# Shaping a nanobody against a MerR family regulator

The target is a MerR family transcriptional regulator from Bacillales, possibly a single domain of it: MKGTITINQLARIFDISHHQIRYYEEKGLLFPSYVDKNKYRKYALKEIYQLAQILMLRNLNISINQIKDI

The starting nanobody, numbered sequentially rather than by an antibody scheme, is: QVQLVESGGGVVQTGDSLMLSCTVSGHISSDSIFGWFRQTPRKQREFVAAIKYDGSFTIYGNSVKGRFTVSRDNAKNMVYLRMNSLKPEDTAVYFCAVYTLRPLSLLSFRIEVYWGQGTQVTVSS

Backbone model:
């Protein structure tokens, strides 16, 4: 529970839309650390670094399917 | 800050092998991804290969898969591209790059990319 952030805070870290984060979740690339009782997605340091890697690979024009196979 | 210098380019014949080197100076995070790209005069840069700093994965462009191998030696700050079975179509300027994660503040990060100057590879038929 400590050291977790919301989807909007995660989106602000990398200056992207929360819709993009939900898209990566729908594709199975990124998952919240947990979902709280109010249905808010919570992300920890591990998920921050996972998102950074996804963004770097996408900048390399690596497809979603290729990223899944890593 | 971060500087990349490619070496090892030259003129070779079809079927030859060549190894390119990239020297990386400056601080980069252990979450960095190294990349090799190539460019001909009339085209956009083409992705060739990538490797994670810790070696946990490599990725190859379809045109070079099976012929090229990317590797790194973090102790020497070096990234390598071994190119086997070279074809005239591989003629290009080859660039190395690094994508690194830069903290800006407590909960703010930036992905930064740094490029080398390039090294020419020419494959004669």
């Amino acid at each position: 529970m400590k050291g977790t952030i919301t989807i909007n805070q995660l989106a602000r870290i990398f200056d992207i839309s929360h819709h993009q984060i939900r898209y990566y979740e729908e594709k199975g690339l990124l998952f919240p650390s947990y979902v709280d009782k109010n249905k808010y997605r919570k992300y920890a340091l591990k998920e921050i670094y996972q998102l950074a890697q996804i963004l770097m690979l996408r900048n390399l024009n690596i497809s979603i399917n290729q990223i899944k196979d890593i | 800050q971060v500087q990349l210098v490619e070496s090892g380019g030259g003129v070779v014949q079809t079927g030859d092998s060549l190894m390119l080197s990239c020297t990386v100076s400056g601080h980069i995070s252990s979450d960095s991804i190294f990349g090799w790209f190539r460019q001909t005069p009339r085209k956009q840069r083409e992705f060739v290969a990538a490797i994670k700093y810790d070696g946990s994965f490599t990725i190859y462009g379809n045109s070079v898969k099976g012929r090229f191998t990317v590797s790194r030696d973090n102790a020497k700050n070096m990234v390598y591209l071994r190119m086997n079975s070279l074809k005239p179509e591989d003629t290009a300027v080859y660039f190395c790059a690094v994508y690194t994660l830069r903290p800006l503040s407590l909960l703010s990060f930036r992905i930064e990319v740094y490029w080398g100057q390039g090294t020419q590879v020419t494959v004669s038929s």

Every structure and binding effect described here is computed rather than measured.

## CDR2 and CDR3 side chains

What happens when the binder takes on two arginines, through K52R in CDR2 and S108R in CDR3? The pair is predicted to be neutral, so the starting design remains the incumbent, the best so far. R52 hydrogen-bonds to target Q53 just as the lysine does. S108 only grazes target I13, and the longer arginine does no more than brush R12 and I13.

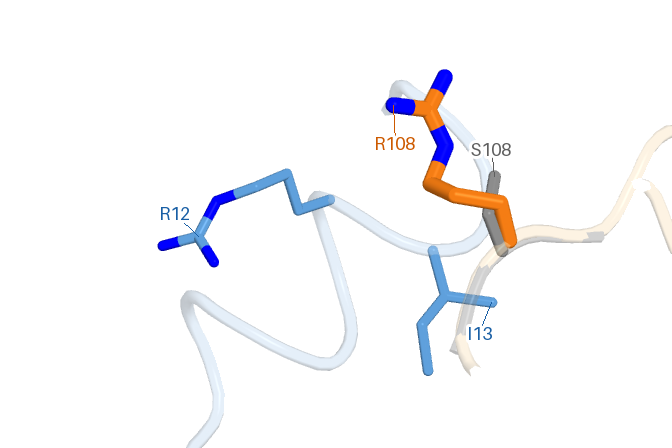
S108R beside target R12 and I13, with the old side chain in gray, the new one in orange and target residues in blue. Here and below, any dashes link polar atoms that lie close in one sampled model; the text goes by what most predictions agree on, which may be fewer bonds.

Does S108R fare differently alongside L101I, also in CDR3? Predicted binding is again about the same, and neither mutation is kept. L101 rests against target Y49, A52 and M56, whereas isoleucine, which branches closer to the backbone, meets F14 and Y49. R108 finds no lasting partner, and binder Y99 loses its hydrogen bond to target N59.

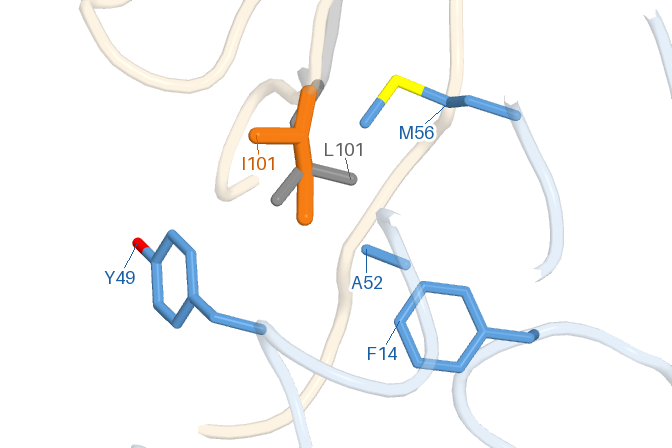
L101I among target F14, Y49, A52 and M56.

What about Y99L with S108K, both in CDR3? This mutant is a better predicted binder and becomes the incumbent. Leucine keeps the tyrosine's contacts with target M56, N59 and L60 but gives up the hydrogen bond to N59, which therefore seems dispensable. K108 donates a new hydrogen bond to the backbone of target R12. Either mutation, or both, could account for the gain.

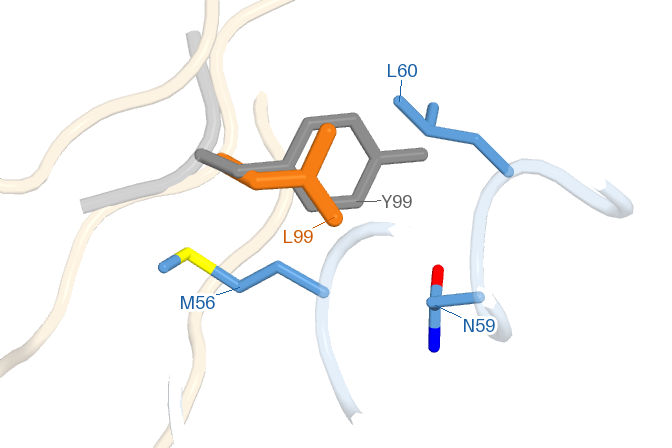
Y99L next to target M56, N59 and L60.

## Around the target's Y49 to L60 stretch

How does the complex respond to I33S in CDR1 together with L99F? The pair is predicted to be strongly deleterious and is dropped. In the incumbent, I33 covers target M56 and L57, while L99 lies against M56, N59 and L60. The mutant cannot be placed reliably on the target. Serine may remove useful hydrophobic surface, or phenylalanine may fit badly, though the similarly sized tyrosine is accommodated in the starting design.

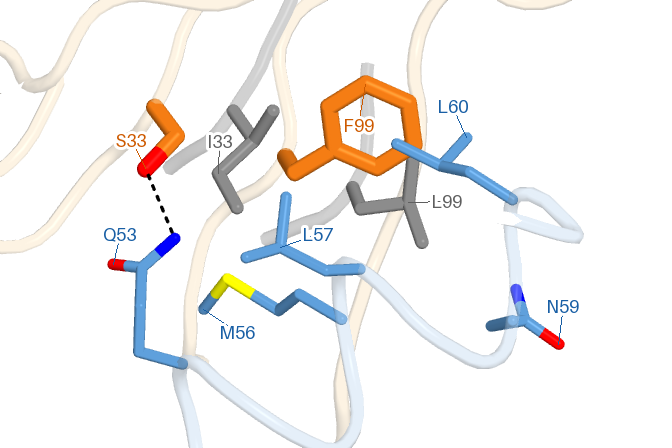
L99F and I33S with target Q53, M56, L57, N59 and L60.

And if CDR1 loses a negative charge through D31T? The result is a poorer predicted binder, so aspartate stays. Both side chains lie against target Y49, and the contacts do not explain the difference.

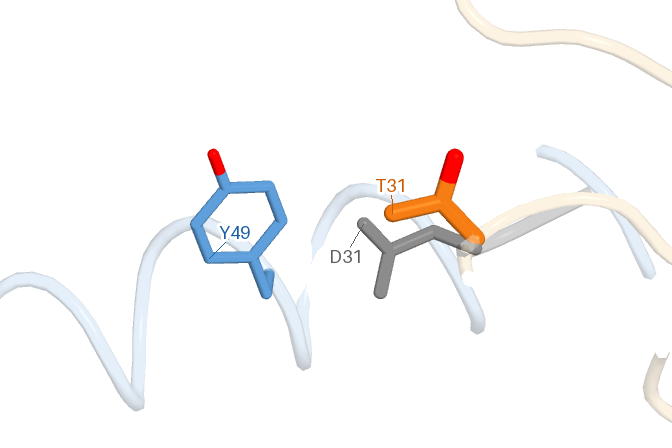
D31T alongside target Y49.

## Hydrophobic contacts of CDR3 and CDR2

What comes of trading a CDR3 ring for an aliphatic side chain with F109L? The mutation is predicted to stabilize the complex and joins the incumbent. Leucine preserves the main-chain hydrogen bond with target I13 and still nestles against I13 and F14, although the phenylalanine's contact with I48 is gone. A smaller, more flexible side chain may settle more easily on this nonpolar patch.

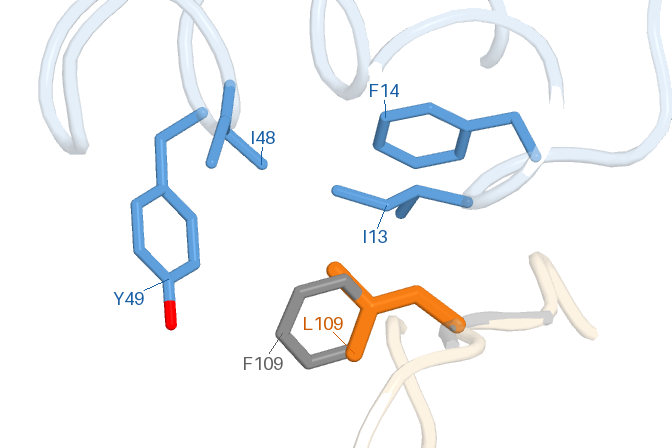
F109L with target I13, F14, I48 and Y49.

Suppose one CDR2 residue grows while another shrinks, as in A50Y with F57S: what then? This is a far poorer predicted binder, and the incumbent stands. A50 sits just within reach of target L60 and I62, and F57 lies across Q53, L57 and I70. No trustworthy bound arrangement emerges for the mutant. Crowding by tyrosine and loss of the ring at 57 are both plausible causes.

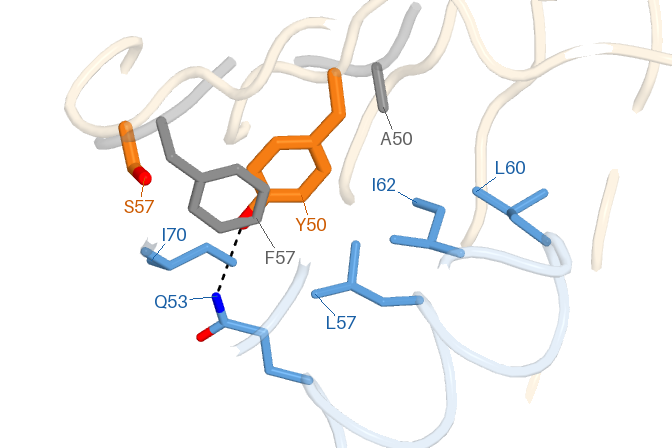
A50Y and F57S near target Q53, L57, L60, I62 and I70.

What does proline do in CDR3, introduced by L99P? It is predicted to destabilize the complex, so leucine is retained. P99 meets target M56 and L60 but no longer N59. Elsewhere, binder L101 lets go of target Y49, binder D31 gains a hydrogen bond to that tyrosine, and binder I111 reaches target N59. These scattered shifts suggest that proline's constrained backbone disturbs how the loop sits.

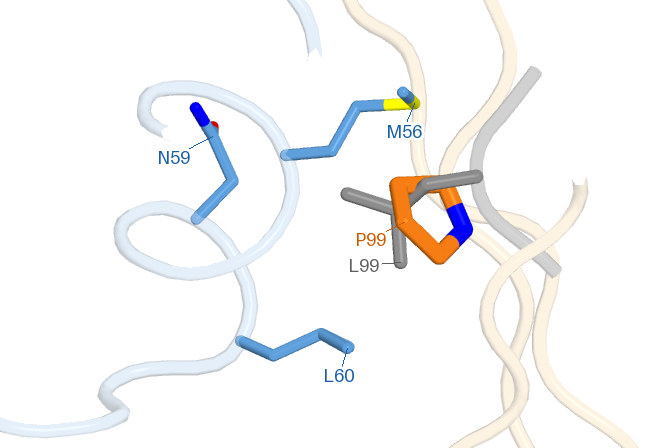
L99P facing target M56, N59 and L60.

How does a larger hydrophobic residue in CDR3 fare, with I111W? The mutation is predicted to be highly deleterious and is not kept. Isoleucine fits against target L55 and M56, whereas the tryptophan mutant has no dependable modelled position on the target. The indole is probably too bulky for the space beside this helix.

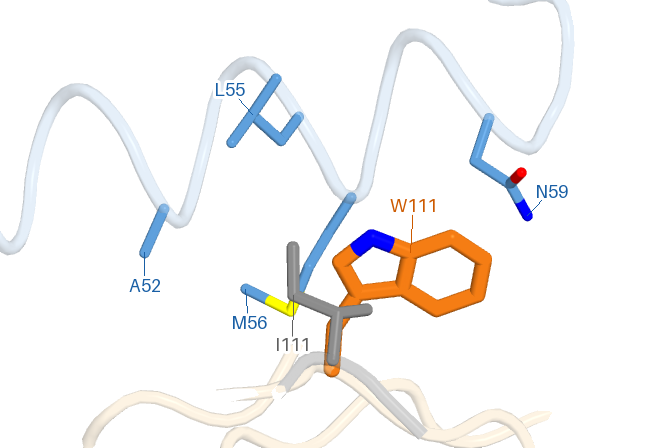
I111W by target A52, L55, M56 and N59.

What if CDR2 gains bulk through F57W while CDR3 sheds some through L99A? The combination is predicted to be strongly beneficial, and both mutations enter the incumbent. Tryptophan keeps the phenylalanine's contacts with target Q53, L57 and I70 and adds a hydrogen bond to Q53. An indole offers both a broad nonpolar face and an NH donor, which suits this mixed surface. A99 still touches target M56 and L60, though not N59.

The surroundings adjust too. Binder I33, F37 and F47 pick up target Q53, I62 and Q66, respectively, while binder I59 leaves target I62 and the backbone of binder Y60 loses its hydrogen bond to target Q66. This mutant alone cannot divide the credit between its mutations.

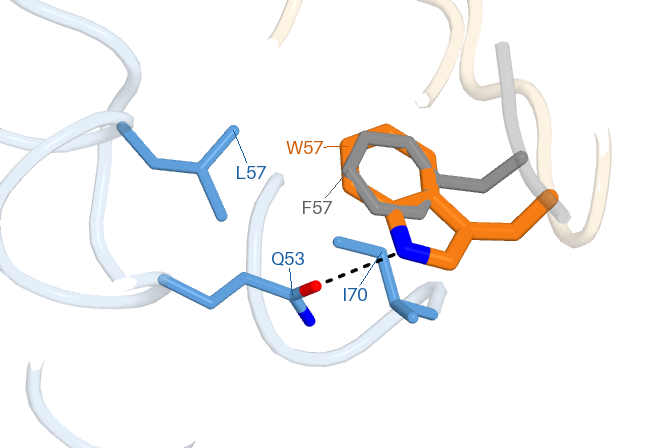
F57W against target Q53, L57 and I70.

## CDR1, CDR2 and the target surface near Q53

Does an aromatic residue in CDR1, from S32Y, change anything? The mutant is a poorer predicted binder and is set aside. Like serine, tyrosine only skims target M56. Binder D31 loses contact with target Y49, while binder K108 regains its hydrogen bond to the target R12 backbone, which the incumbent now lacks. The ring may unsettle CDR1 without finding a surface of its own.

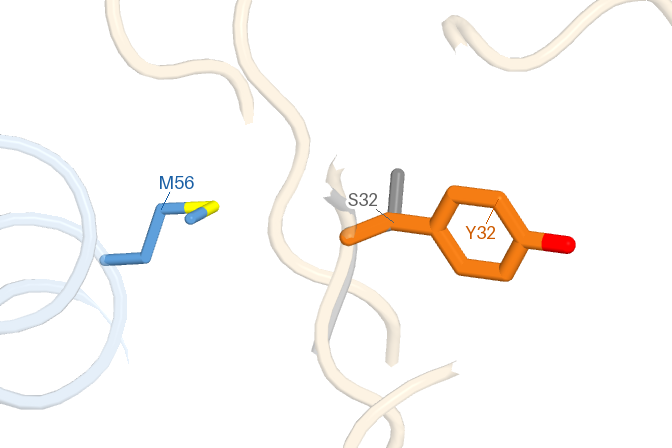
S32Y near target M56.

What follows when W57V puts a compact hydrophobic residue in CDR2? A large destabilization of the complex is predicted, and tryptophan stays. Valine reaches target I70 but loses L57 and Q53, hydrogen bond included. Binder I33 and I59 also part from target Q53 and D69, respectively. Hydrogen bonds return from binder Y60 to target Q66 and from binder K108 to target R12, yet do not compensate. This single mutation isolates position 57 and suggests that being nonpolar is not enough there.

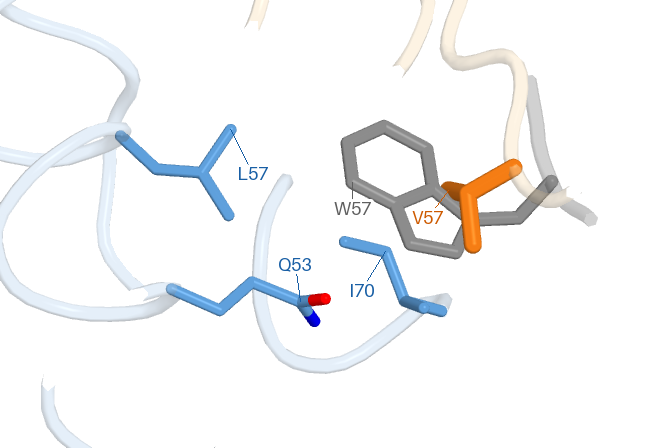
W57V with target Q53, L57 and I70.

How does the more polar W57T do when paired with L107F in CDR3? This mutant is a much poorer predicted binder than the incumbent and is discarded. Threonine hardly reaches target I70, and its hydroxyl does not replace the bond to Q53. F107, like the leucine, only brushes target I13. Binder I33 and I59 lose the same contacts as with valine, and the K108 bond returns. That resemblance points to position 57 as the likely cause.

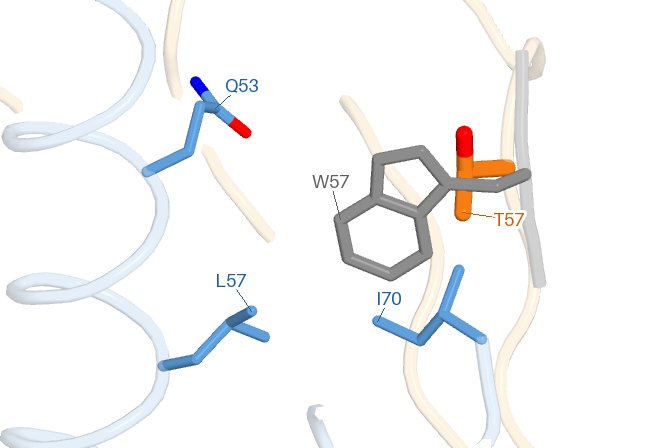
W57T beside target Q53, L57 and I70.

## Along CDR3 and across to CDR2

What is the effect of T100V and L109M together in CDR3? They are predicted to be neutral, leaving the incumbent in place. Position 100 makes only glancing contact with target M56 either way. Methionine reproduces the leucine's main-chain hydrogen bond with target I13 and its contacts with I13 and F14. Binder K108 again bonds to the target R12 backbone, with no net benefit to the mutant.

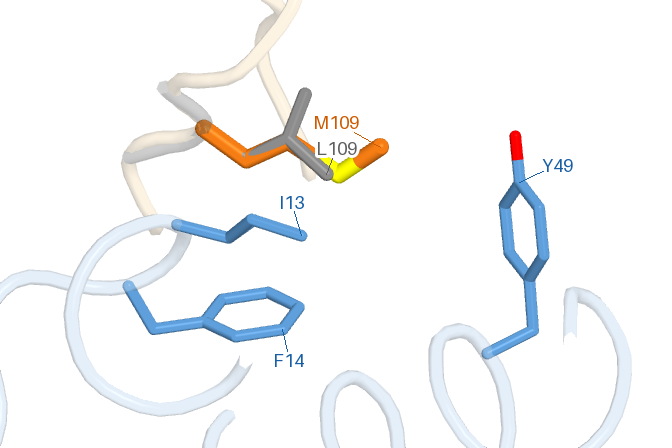
L109M near target I13, F14 and Y49.

Where does K52R lead when combined with V113I in CDR3? Predicted binding is essentially unchanged, and the pair is not carried forward. Arginine once more keeps the hydrogen bond to target Q53. Isoleucine extends the valine's contact with target N59 to include L60, while binder I33 slips away from target Q53.

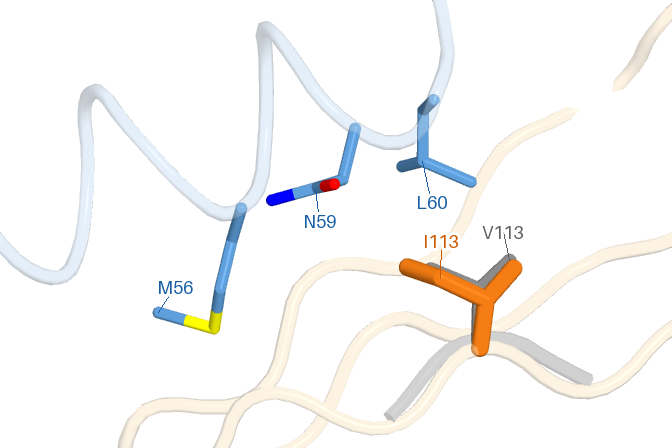
V113I next to target M56, N59 and L60.

What if the tryptophan moves from CDR2 to CDR3, through W57S and L107W? The exchange is predicted to be deleterious, so the incumbent holds. Serine retains only a faint contact with target I70, giving up Q53 and L57. W107 merely skirts target R12 and I13, adding little to the leucine's light touch on I13. The penalty is smaller than in the valine and threonine mutants, for reasons the contacts do not reveal.

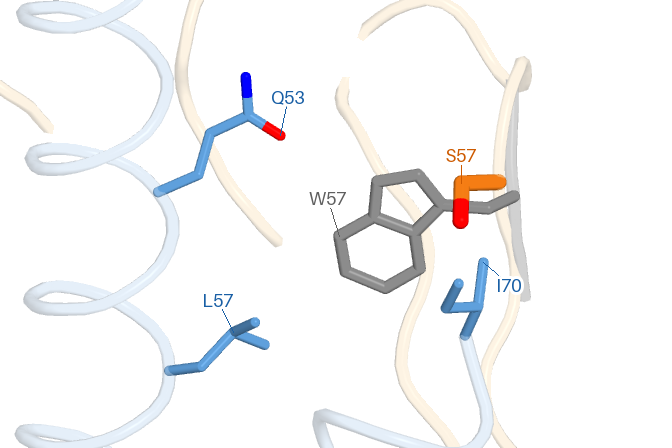
W57S with target Q53, L57 and I70.

## The interface as a whole

The best design overall carries F57W, Y99A, S108K and F109L, and is a far better predicted binder than the start: QVQLVESGGGVVQTGDSLMLSCTVSGHISSDSIFGWFRQTPRKQREFVAAIKYDGSWTIYGNSVKGRFTVSRDNAKNMVYLRMNSLKPEDTAVYFCAVATLRPLSLLKLRIEVYWGQGTQVTVSS

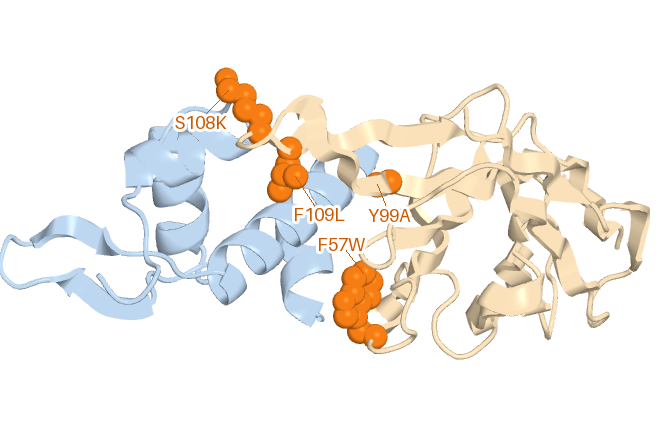
The final complex, with the target in pale blue, the binder in pale orange and side chains that differ from the start as orange spheres.

The predictions favor a binder that covers the target's largely hydrophobic helical surface while hydrogen-bonding to its Q53. The clearest preference is for tryptophan at binder position 57, spanning target Q53, L57 and I70, with lysine or arginine at binder position 52 also bonding to Q53. Binder I33, L101 and I111 supply aliphatic cover from target Y49 to N59, and framework F37 and F47 extend it to target L60, I62 and Q66.

Binder position 99 does well with alanine or leucine, although each arrives with another mutation. Position 109 favors leucine or methionine against target I13 and F14, with its main-chain hydrogen bond intact, and position 31 favors aspartate over threonine. The K108 hydrogen bond comes and goes, so it seems a poor guide to predicted binding.

The predictions argue against small residues at binder position 57, proline at 99, tyrosine at 32 and tryptophan at 111. I33S, L99F and A50Y also deserve caution, though each appears only as part of a pair.